The target is a Knr4/Smi1-like domain-containing protein: MRLTLEESEQALSVQELNEFQEKFNVQLPTAFREFYLKHNGGDLSERCSENEFLLGGFTPIKYGNAPIEVVYRDLVDDIPSLKGMIPFAYDQGGNSFLLSLKEDDFENIYLYLMDEEDLAFVCESFEEFLAELTSQ

The starting design is a helical minibinder of 79 residues: GVEEIKEELVKEGVSIFKELMKSELFKDKSKFKESLKVVYIYIFKYIRRLAKEQGLTEKEIQQALLELLKKIKAVAAEN

In silico complex, binder last:
């Protein structure tokens, strides 16, 4: 299944993505960088909405009303233990997919279940996340 | 059994969705997509809570929510 996104925000330059990366003092995974340079966020199209992650869409960087920078700040302010985890996407129930930049679980992806205040492991990397999403 | 619980939860979610489609949330057709997102979030949170109370695992909950999504999309497609 080809991934189709709607309402992507303004495309990022490499420089803008580097500026985002600098906020975390680590190198972002290559698959993550390549994806966001191609698609700065966006909602999954109707054809793609019936996916195994119940993924609703990807949160844009820098642009839009609620970019990752804003979502991250608000998330970490409420739940400091999530520092170093990027909220790059959301499911159709409003839960956040997080990419860990922490040393011990670098690149791992979790679903943060807000009402349960719980992290559910999803997969080991952003590359694997995209592969599972498109495997149908 | 678990399959009967999943079926009951899906039926309840579809019923709630049909009632919300009649509400003021969908009166403004220019905001239809936004209203769907709000309703999906509400229904999924509600159904997930009930599923946990019934003792379903996360895998079973995801299966029920995916089936629910398929059915409510079919209902929404009439618009």
């Amino acid at each position: 299944m080809r991934l189709t996104l709607e309402e992507s925000e303004q495309a990022l330059s490499v420089q803008e993505l580097n500026e985002f990366q600098e906020k975390f003092n680590v190198q972002l995974p290559t698959a993550f960088r390549e994806f966001y340079l191609k698609h700065n966020g966006g909602d999954l199209s109707e054809r793609c909405s019936e996916n195994e992650f119940l993924l609703g869409g990807f949160t844009p960087i820098k642009y839009g009303n609620a970019p990752i920078e804003v979502v991250y700040r608000d998330l970490v302010d409420d739940i400091p233990s999530l520092k170093g985890m990027i909220p790059f996407a959301y499911d159709q129930g409003g839960n956040s997919f997080l990419l860990s930049l922490k040393e011990d679980d670098f690149e791992n992806i979790y679903l943060y279940l807000m009402d349960e205040e719980d992290l559910a492991f999803v997969c080991e990397s952003f590359e694997e996340f995209l592969a599972e999403l498109t495997s149908q | 059994g678990v399959e009967e619980i999943k079926e009951e939860l899906v039926k309840e979610g579809v019923s709630i969705f049909k009632e919300l489609m009649k509400s003021e949330l969908f009166k403004d057709k220019s905001k239809f997509k936004e209203s769907l997102k709000v309703v999906y979030i509400y229904i999924f949170k509600y159904i997930r809570r009930l599923a946990k109370e019934q003792g379903l695992t996360e895998k079973e909950i995801q299966q029920a929510l995916l089936e629910l999504l398929k059915k409510i999309k079919a209902v929404a497609a009439e618009n």

The site on the target combines strand residues (D43, D91, N95, L111, L113, A120 and F121), helical residues (E46 and S49) and loops (E50 to L54, Q92 to G93 and M114 to E116). It is an acidic surface with hydrophobic patches. All structures and binding effects here are computed estimates, untested by experiment.

Each mutant is made from the best design so far, called the template, and mutations always refer to the binder. The first template is the starting design, which cannot be placed reliably on the target, so its contacts are unknown.

## Mutant 1

What is the expected binding outcome of S35N+F44Y+L69Q, which adds an amide and a ring hydroxyl to helix 2 and makes a helix 3 leucine polar?

The prediction is diminished binding. The mutant has no dependable pose either, and the loss cannot be assigned to any one of the three mutations.

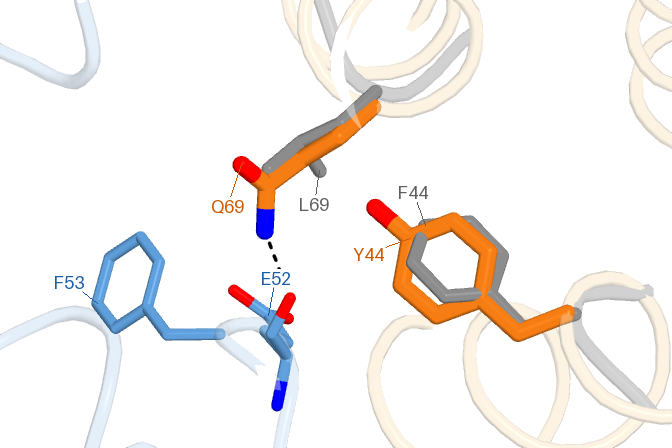
L69Q and F44Y near target E52 and F53, with the old binder laid onto the new pose, old side chains in gray, new ones in orange and target residues in blue. Here and below, any dashes link polar atoms that lie close in one sampled model; the text follows the consensus of the predictions, so the two can differ.

## Mutant 2

How does K73E, a charge reversal on helix 3, change binding to the target?

It erodes predicted binding, and the binder's placement stays uncertain. Trading an amine for a carboxylate plausibly costs attraction to this acidic surface.

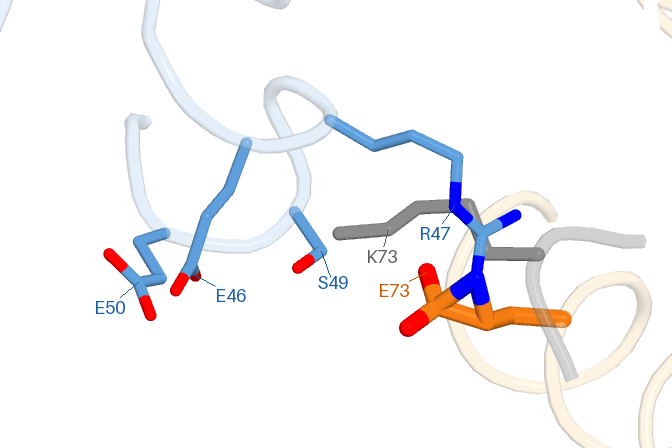
K73E with target E46, R47, S49 and E50.

## Mutant 3

Y40F+K45Y+E58K removes a hydroxyl and a positive charge from helix 2 and reverses a charge on helix 3. Does it improve complementarity at the interface?

No, modeled binding worsens. Without a trustworthy pose, there are no contacts to explain which change matters.

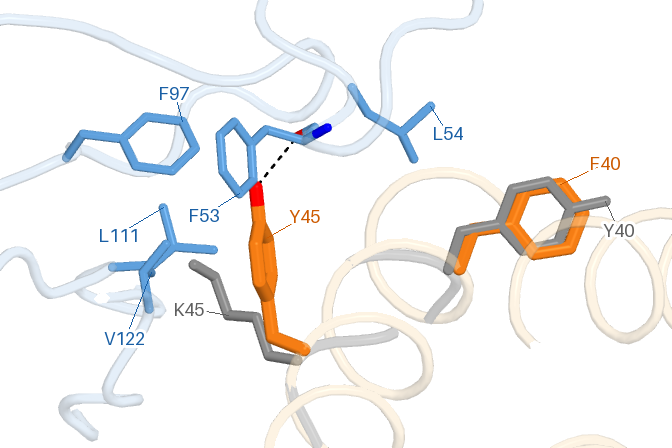
K45Y and Y40F with target F53, L54, F97, L111 and V122, the old binder laid onto the new pose.

## Mutant 4

Suppose someone claims that F44L, which swaps a ring on helix 2 for a branched side chain, binds better than the template. Do you agree?

Disagree; it is predicted to bind worse. No clear pose emerges, but since both residues are hydrophobic, the size or flatness of the ring may count here.

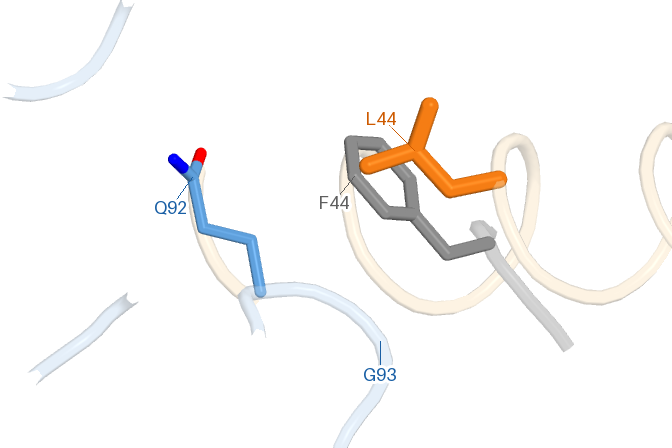
F44L with target Q92 and G93.

## Mutant 5

What should we expect from L69V, which shortens a hydrophobic side chain on helix 3?

Expected binding is about the same, so the template stays. V69 only grazes target S49, E50, L54 and Q92, perhaps too lightly to offer any advantage.

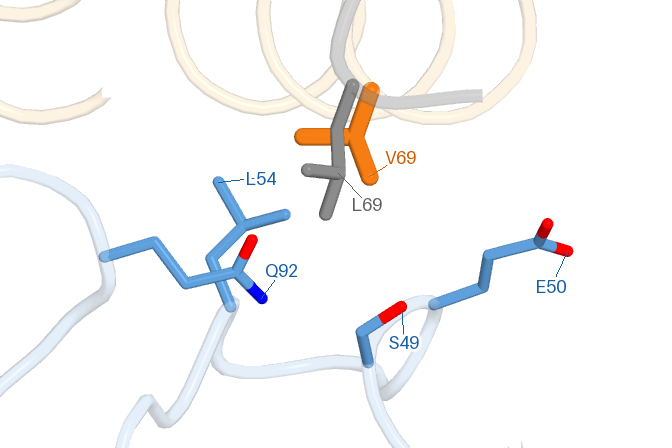
L69V with target S49, E50, L54 and Q92.

## Mutant 6

How does binding respond to L65F+L69V+K73F, which flanks that valine with two aromatic rings?

Computed binding weakens, and the pose is unresolved. Because L69V alone is roughly neutral, suspicion falls on the extra bulk at position 65, the lost charge at 73, or both.

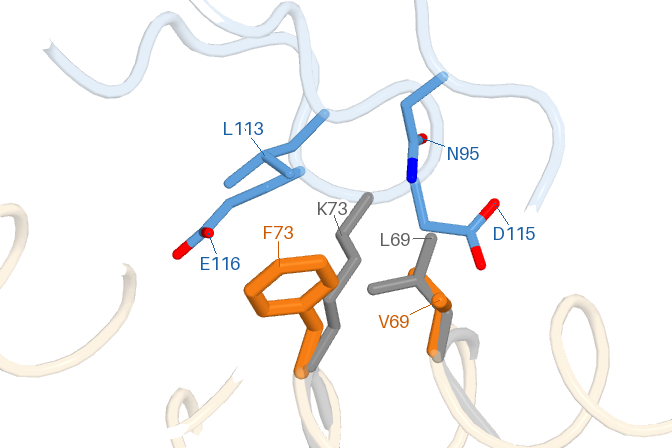
K73F and L69V with target N95, L113, D115 and E116, the old binder laid onto the new pose.

## Mutant 7

Does Q62F, replacing a polar amide on helix 3 with an aromatic ring, improve the fit to the target?

No, predicted binding worsens. The binder still finds no convincing position, leaving the cause unexplained.

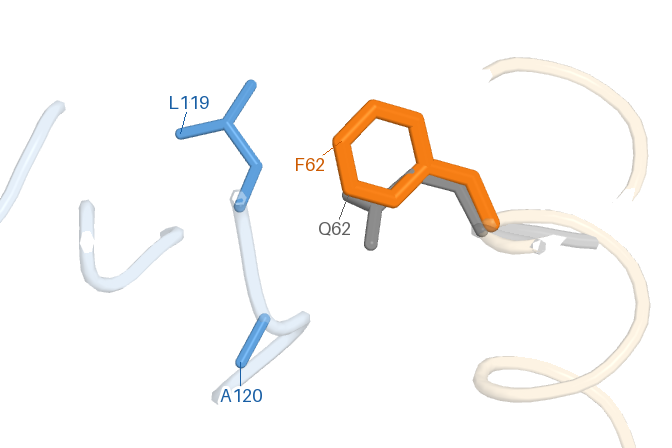
Q62F with target L119 and A120, the old binder laid onto the new pose.

## Mutant 8

K70N replaces a long, positive side chain on helix 3 with a short, neutral one. Would you agree with a claim that it beats the template?

Disagree; it is expected to bind worse. Lysine's charge or reach may suit the acidic site, though the pose is too uncertain to show this.

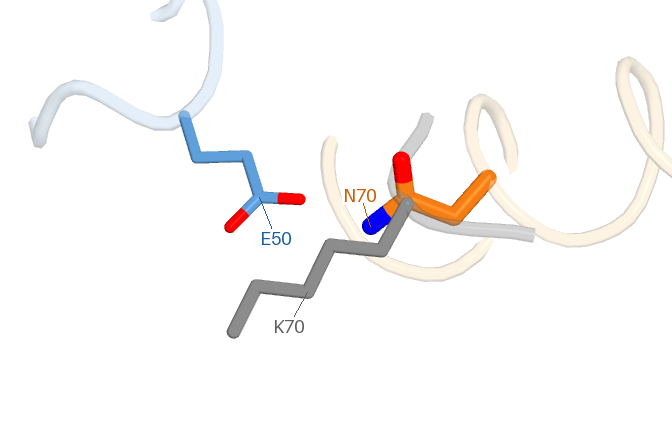
K70N with target E50.

## Mutant 9

What is the likely outcome of K37R+L66V+K70E, which keeps a positive charge on helix 2 while trimming a leucine and reversing a charge on helix 3?

Predicted binding is weaker, again with no reliable placement. A need for positive charge at position 70 would fit both this result and K70N, but the other two mutations could contribute.

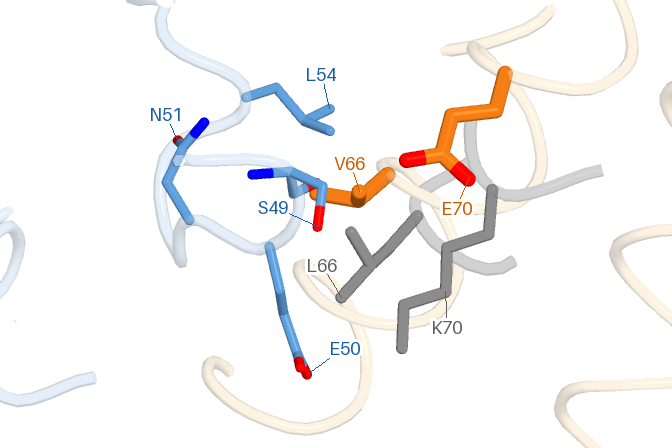
L66V and K70E with target S49, E50, N51 and L54.

## Mutant 10

How does L65A, which cuts a helix 3 leucine back to a methyl group, affect binding?

It lowers modeled binding. The pose remains unsettled, so the missing carbons might matter either for touching the target or for holding the binder's helices together.

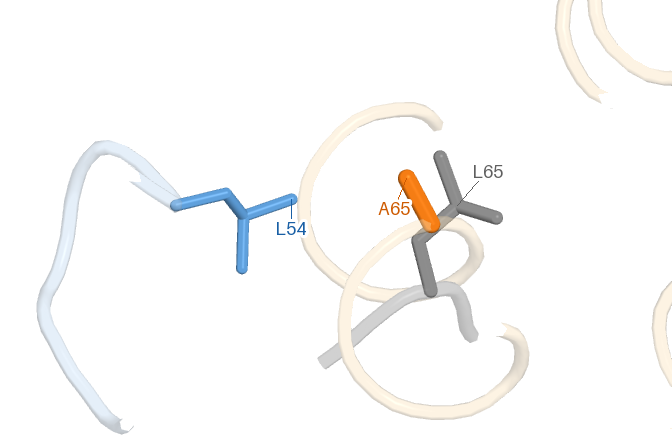
L65A with target L54.

## Mutant 11

Does K33H+K45L+E58W, which replaces two helix 2 lysines and puts a bulky indole on helix 3, make the surfaces more complementary?

No, binding is predicted to worsen, with no credible pose. Like mutant 3, this one gives up the positive charge at position 45, but neither isolates that change.

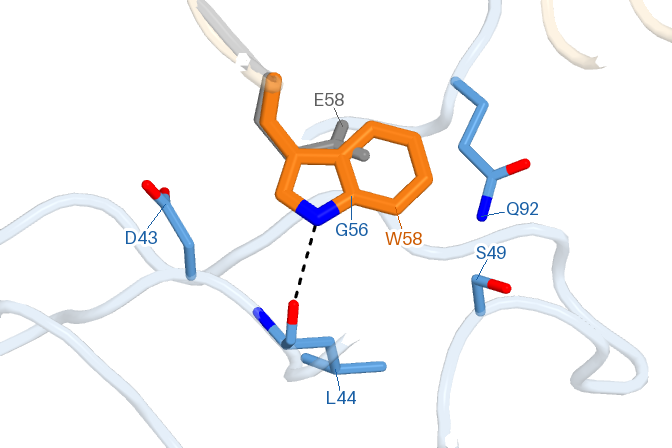
E58W with target D43, L44, S49, G56 and Q92, the old binder laid onto the new pose.

## Mutant 12

Consider the claim that F44Y alone, adding just a hydroxyl to the helix 2 ring, makes a better binder than the template. Agree or disagree?

Agree, it binds better in the prediction and becomes the template. The binder now has a well-defined pose, with Y44 resting against target L54, D91 and G93 and hydrogen bonding to D91.

Tyrosine seems to suit this partly polar spot by keeping the ring that leucine lacks and offering a donor to the carboxylate. Mutant 1 also contains F44Y, so S35N, L69Q or the pair apparently cancels the benefit.

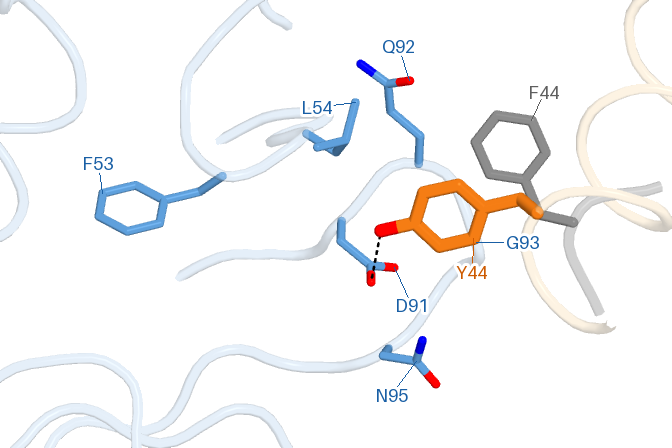
F44Y with target F53, L54, D91, Q92, G93 and N95.

## Mutant 13

In the new template, R48 on helix 2 lies against target L113. What is the expected outcome of R48I?

Modeled binding is greatly diminished, and the binder loses its defined pose. Isoleucine might seem a natural partner for leucine, so that contact alone does not explain the drop. Arginine's long reach, or its positive charge near an acidic surface, may be what matters.

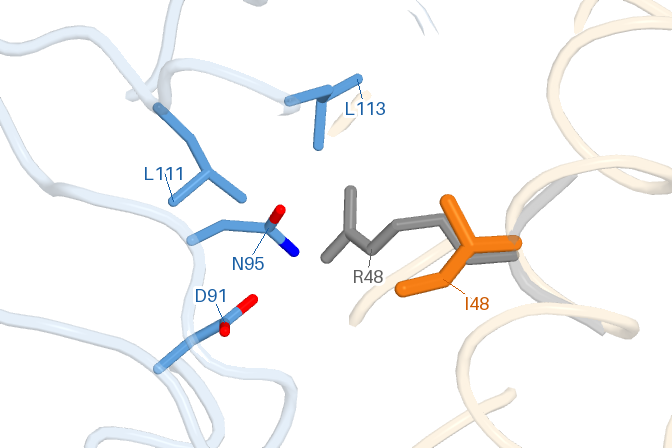
R48I with target D91, N95, L111 and L113, the mutant laid onto the template's pose.

## Mutant 14

K45 on binder helix 2 forms a salt bridge with target D115. How does K45R change binding?

It boosts predicted binding greatly and joins F44Y in the template. R45 keeps the salt bridge and also nestles against target G93 and M114. Elsewhere, binder K52 gains contact with target E116, and binder L69 with target S49. The broader guanidinium group probably adds packing without sacrificing the charge pair.

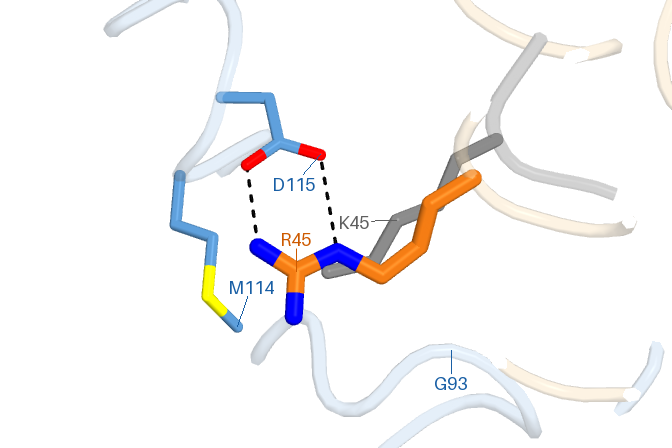
K45R with target G93, M114 and D115.

## Mutant 15

Binder R48 still leans on target L113. Does reversing its charge with R48E improve complementarity?

No, computed binding worsens sharply. E48 hydrogen bonds to target N95, and binder R45 gains a hydrogen bond to the backbone of target G93, but the new carboxylate sits close to target D91. Repulsion likely outweighs those bonds. Together with R48I, this suggests that position 48 benefits from a long, positive side chain.

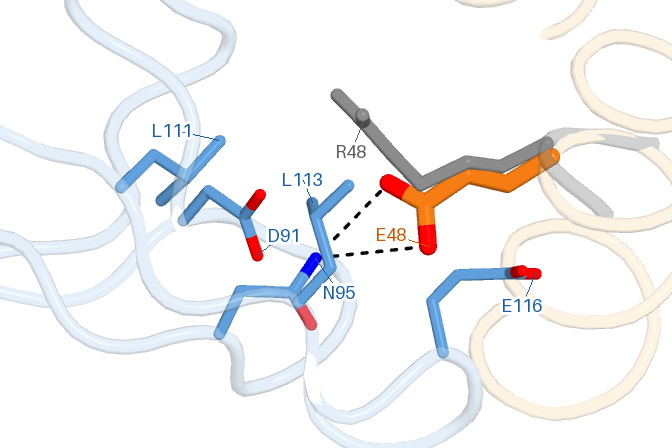
R48E with target D91, N95, L111, L113 and E116.

## Mutant 16

K59 on binder helix 3 makes a salt bridge with target E52. Someone claims that K59E binds better than the template. Agree or disagree?

Disagree; it is predicted to bind far worse. E59 makes no lasting contact with the target, and the lost bridge is a likely cause of the decline.

Helix 2 contacts change too. Binder Y40 loses its hydrogen bond to target Q92, and binder Y44 and R45 lose packing against target Q92 and G93, respectively. A new hydrogen bond from Y44 to target N95, plus packing and a salt bridge between binder R48 and target E116, evidently cannot compensate.

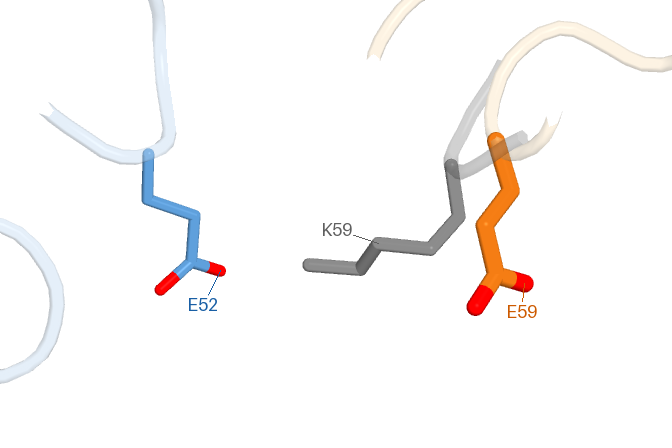
K59E with target E52.

## Mutant 17

Binder Y40 touches and hydrogen bonds to target Q92, binder E58 rests on target A120, and binder K59 pairs with target E52. What outcome do you expect from Y40F+E58F+K59E?

Binding is predicted to improve, and all three mutations enter the template. F40 stays against Q92 without the hydrogen bond, F58 spreads across target L111, L113 and A120, and E59 again has no steady partner. Binder Y44 gains a hydrogen bond to target N95, and binder K73 gains one to the backbone of target E46. Meanwhile, binder R45 and L69 lose packing against target G93 and S49, respectively, and binder K52 loses a salt bridge to target D118.

Since K59E alone is so costly, Y40F, E58F or both must offset it. A phenyl ring covering hydrophobic strand residues is an appealing explanation, but no mutant tests E58F alone.

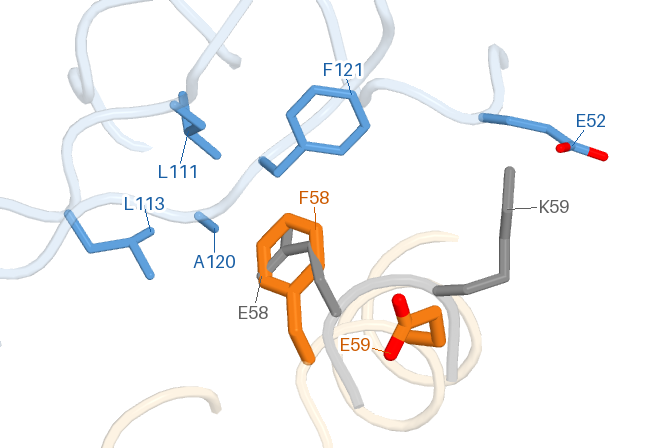
E58F and K59E with target E52, L111, L113, A120 and F121.

## What this target wants

The best design carries Y40F+F44Y+K45R+E58F+K59E, has a confidently modeled interface and is predicted to bind far better than the start: GVEEIKEELVKEGVSIFKELMKSELFKDKSKFKESLKVVFIYIYRYIRRLAKEQGLTFEEIQQALLELLKKIKAVAAEN

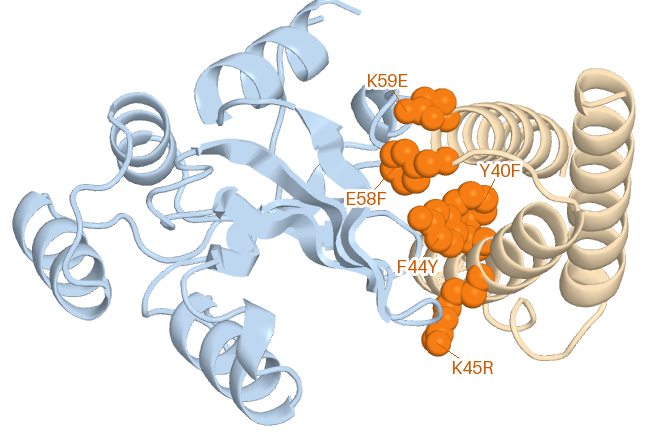
The whole final complex, with the target in pale blue, the binder in pale orange and side chains that differ from the start as orange spheres.

On binder helix 2, the predictions favor aromatic and long, positive side chains. The clearest evidence is for Y44, which packs against target L54, D91 and G93 and hydrogen bonds to D91 and N95; R45, which pairs with target D115; and R48, which lies on target L113. Around them, binder K37 bridges to target D43, while binder F40, I41 and K52 meet target Q92, G93 and E116, respectively.

On helix 3, they favor hydrophobic residues followed by lysines. Binder F58 covers target L111, L113 and A120, although its individual contribution is untested. Binder L65 and L66 meet target L54, and binder L66, L69 and K70 touch target E50. Binder K73 forms salt bridges with target E46 and E50 and a hydrogen bond with S49.

The predictions argue against shrinking binder positions 44 or 65, putting phenylalanine at 62, or removing the positive charge at 48, 70 or 73. They also disfavor glutamate at 59 as a lone mutation, even though the best design carries it.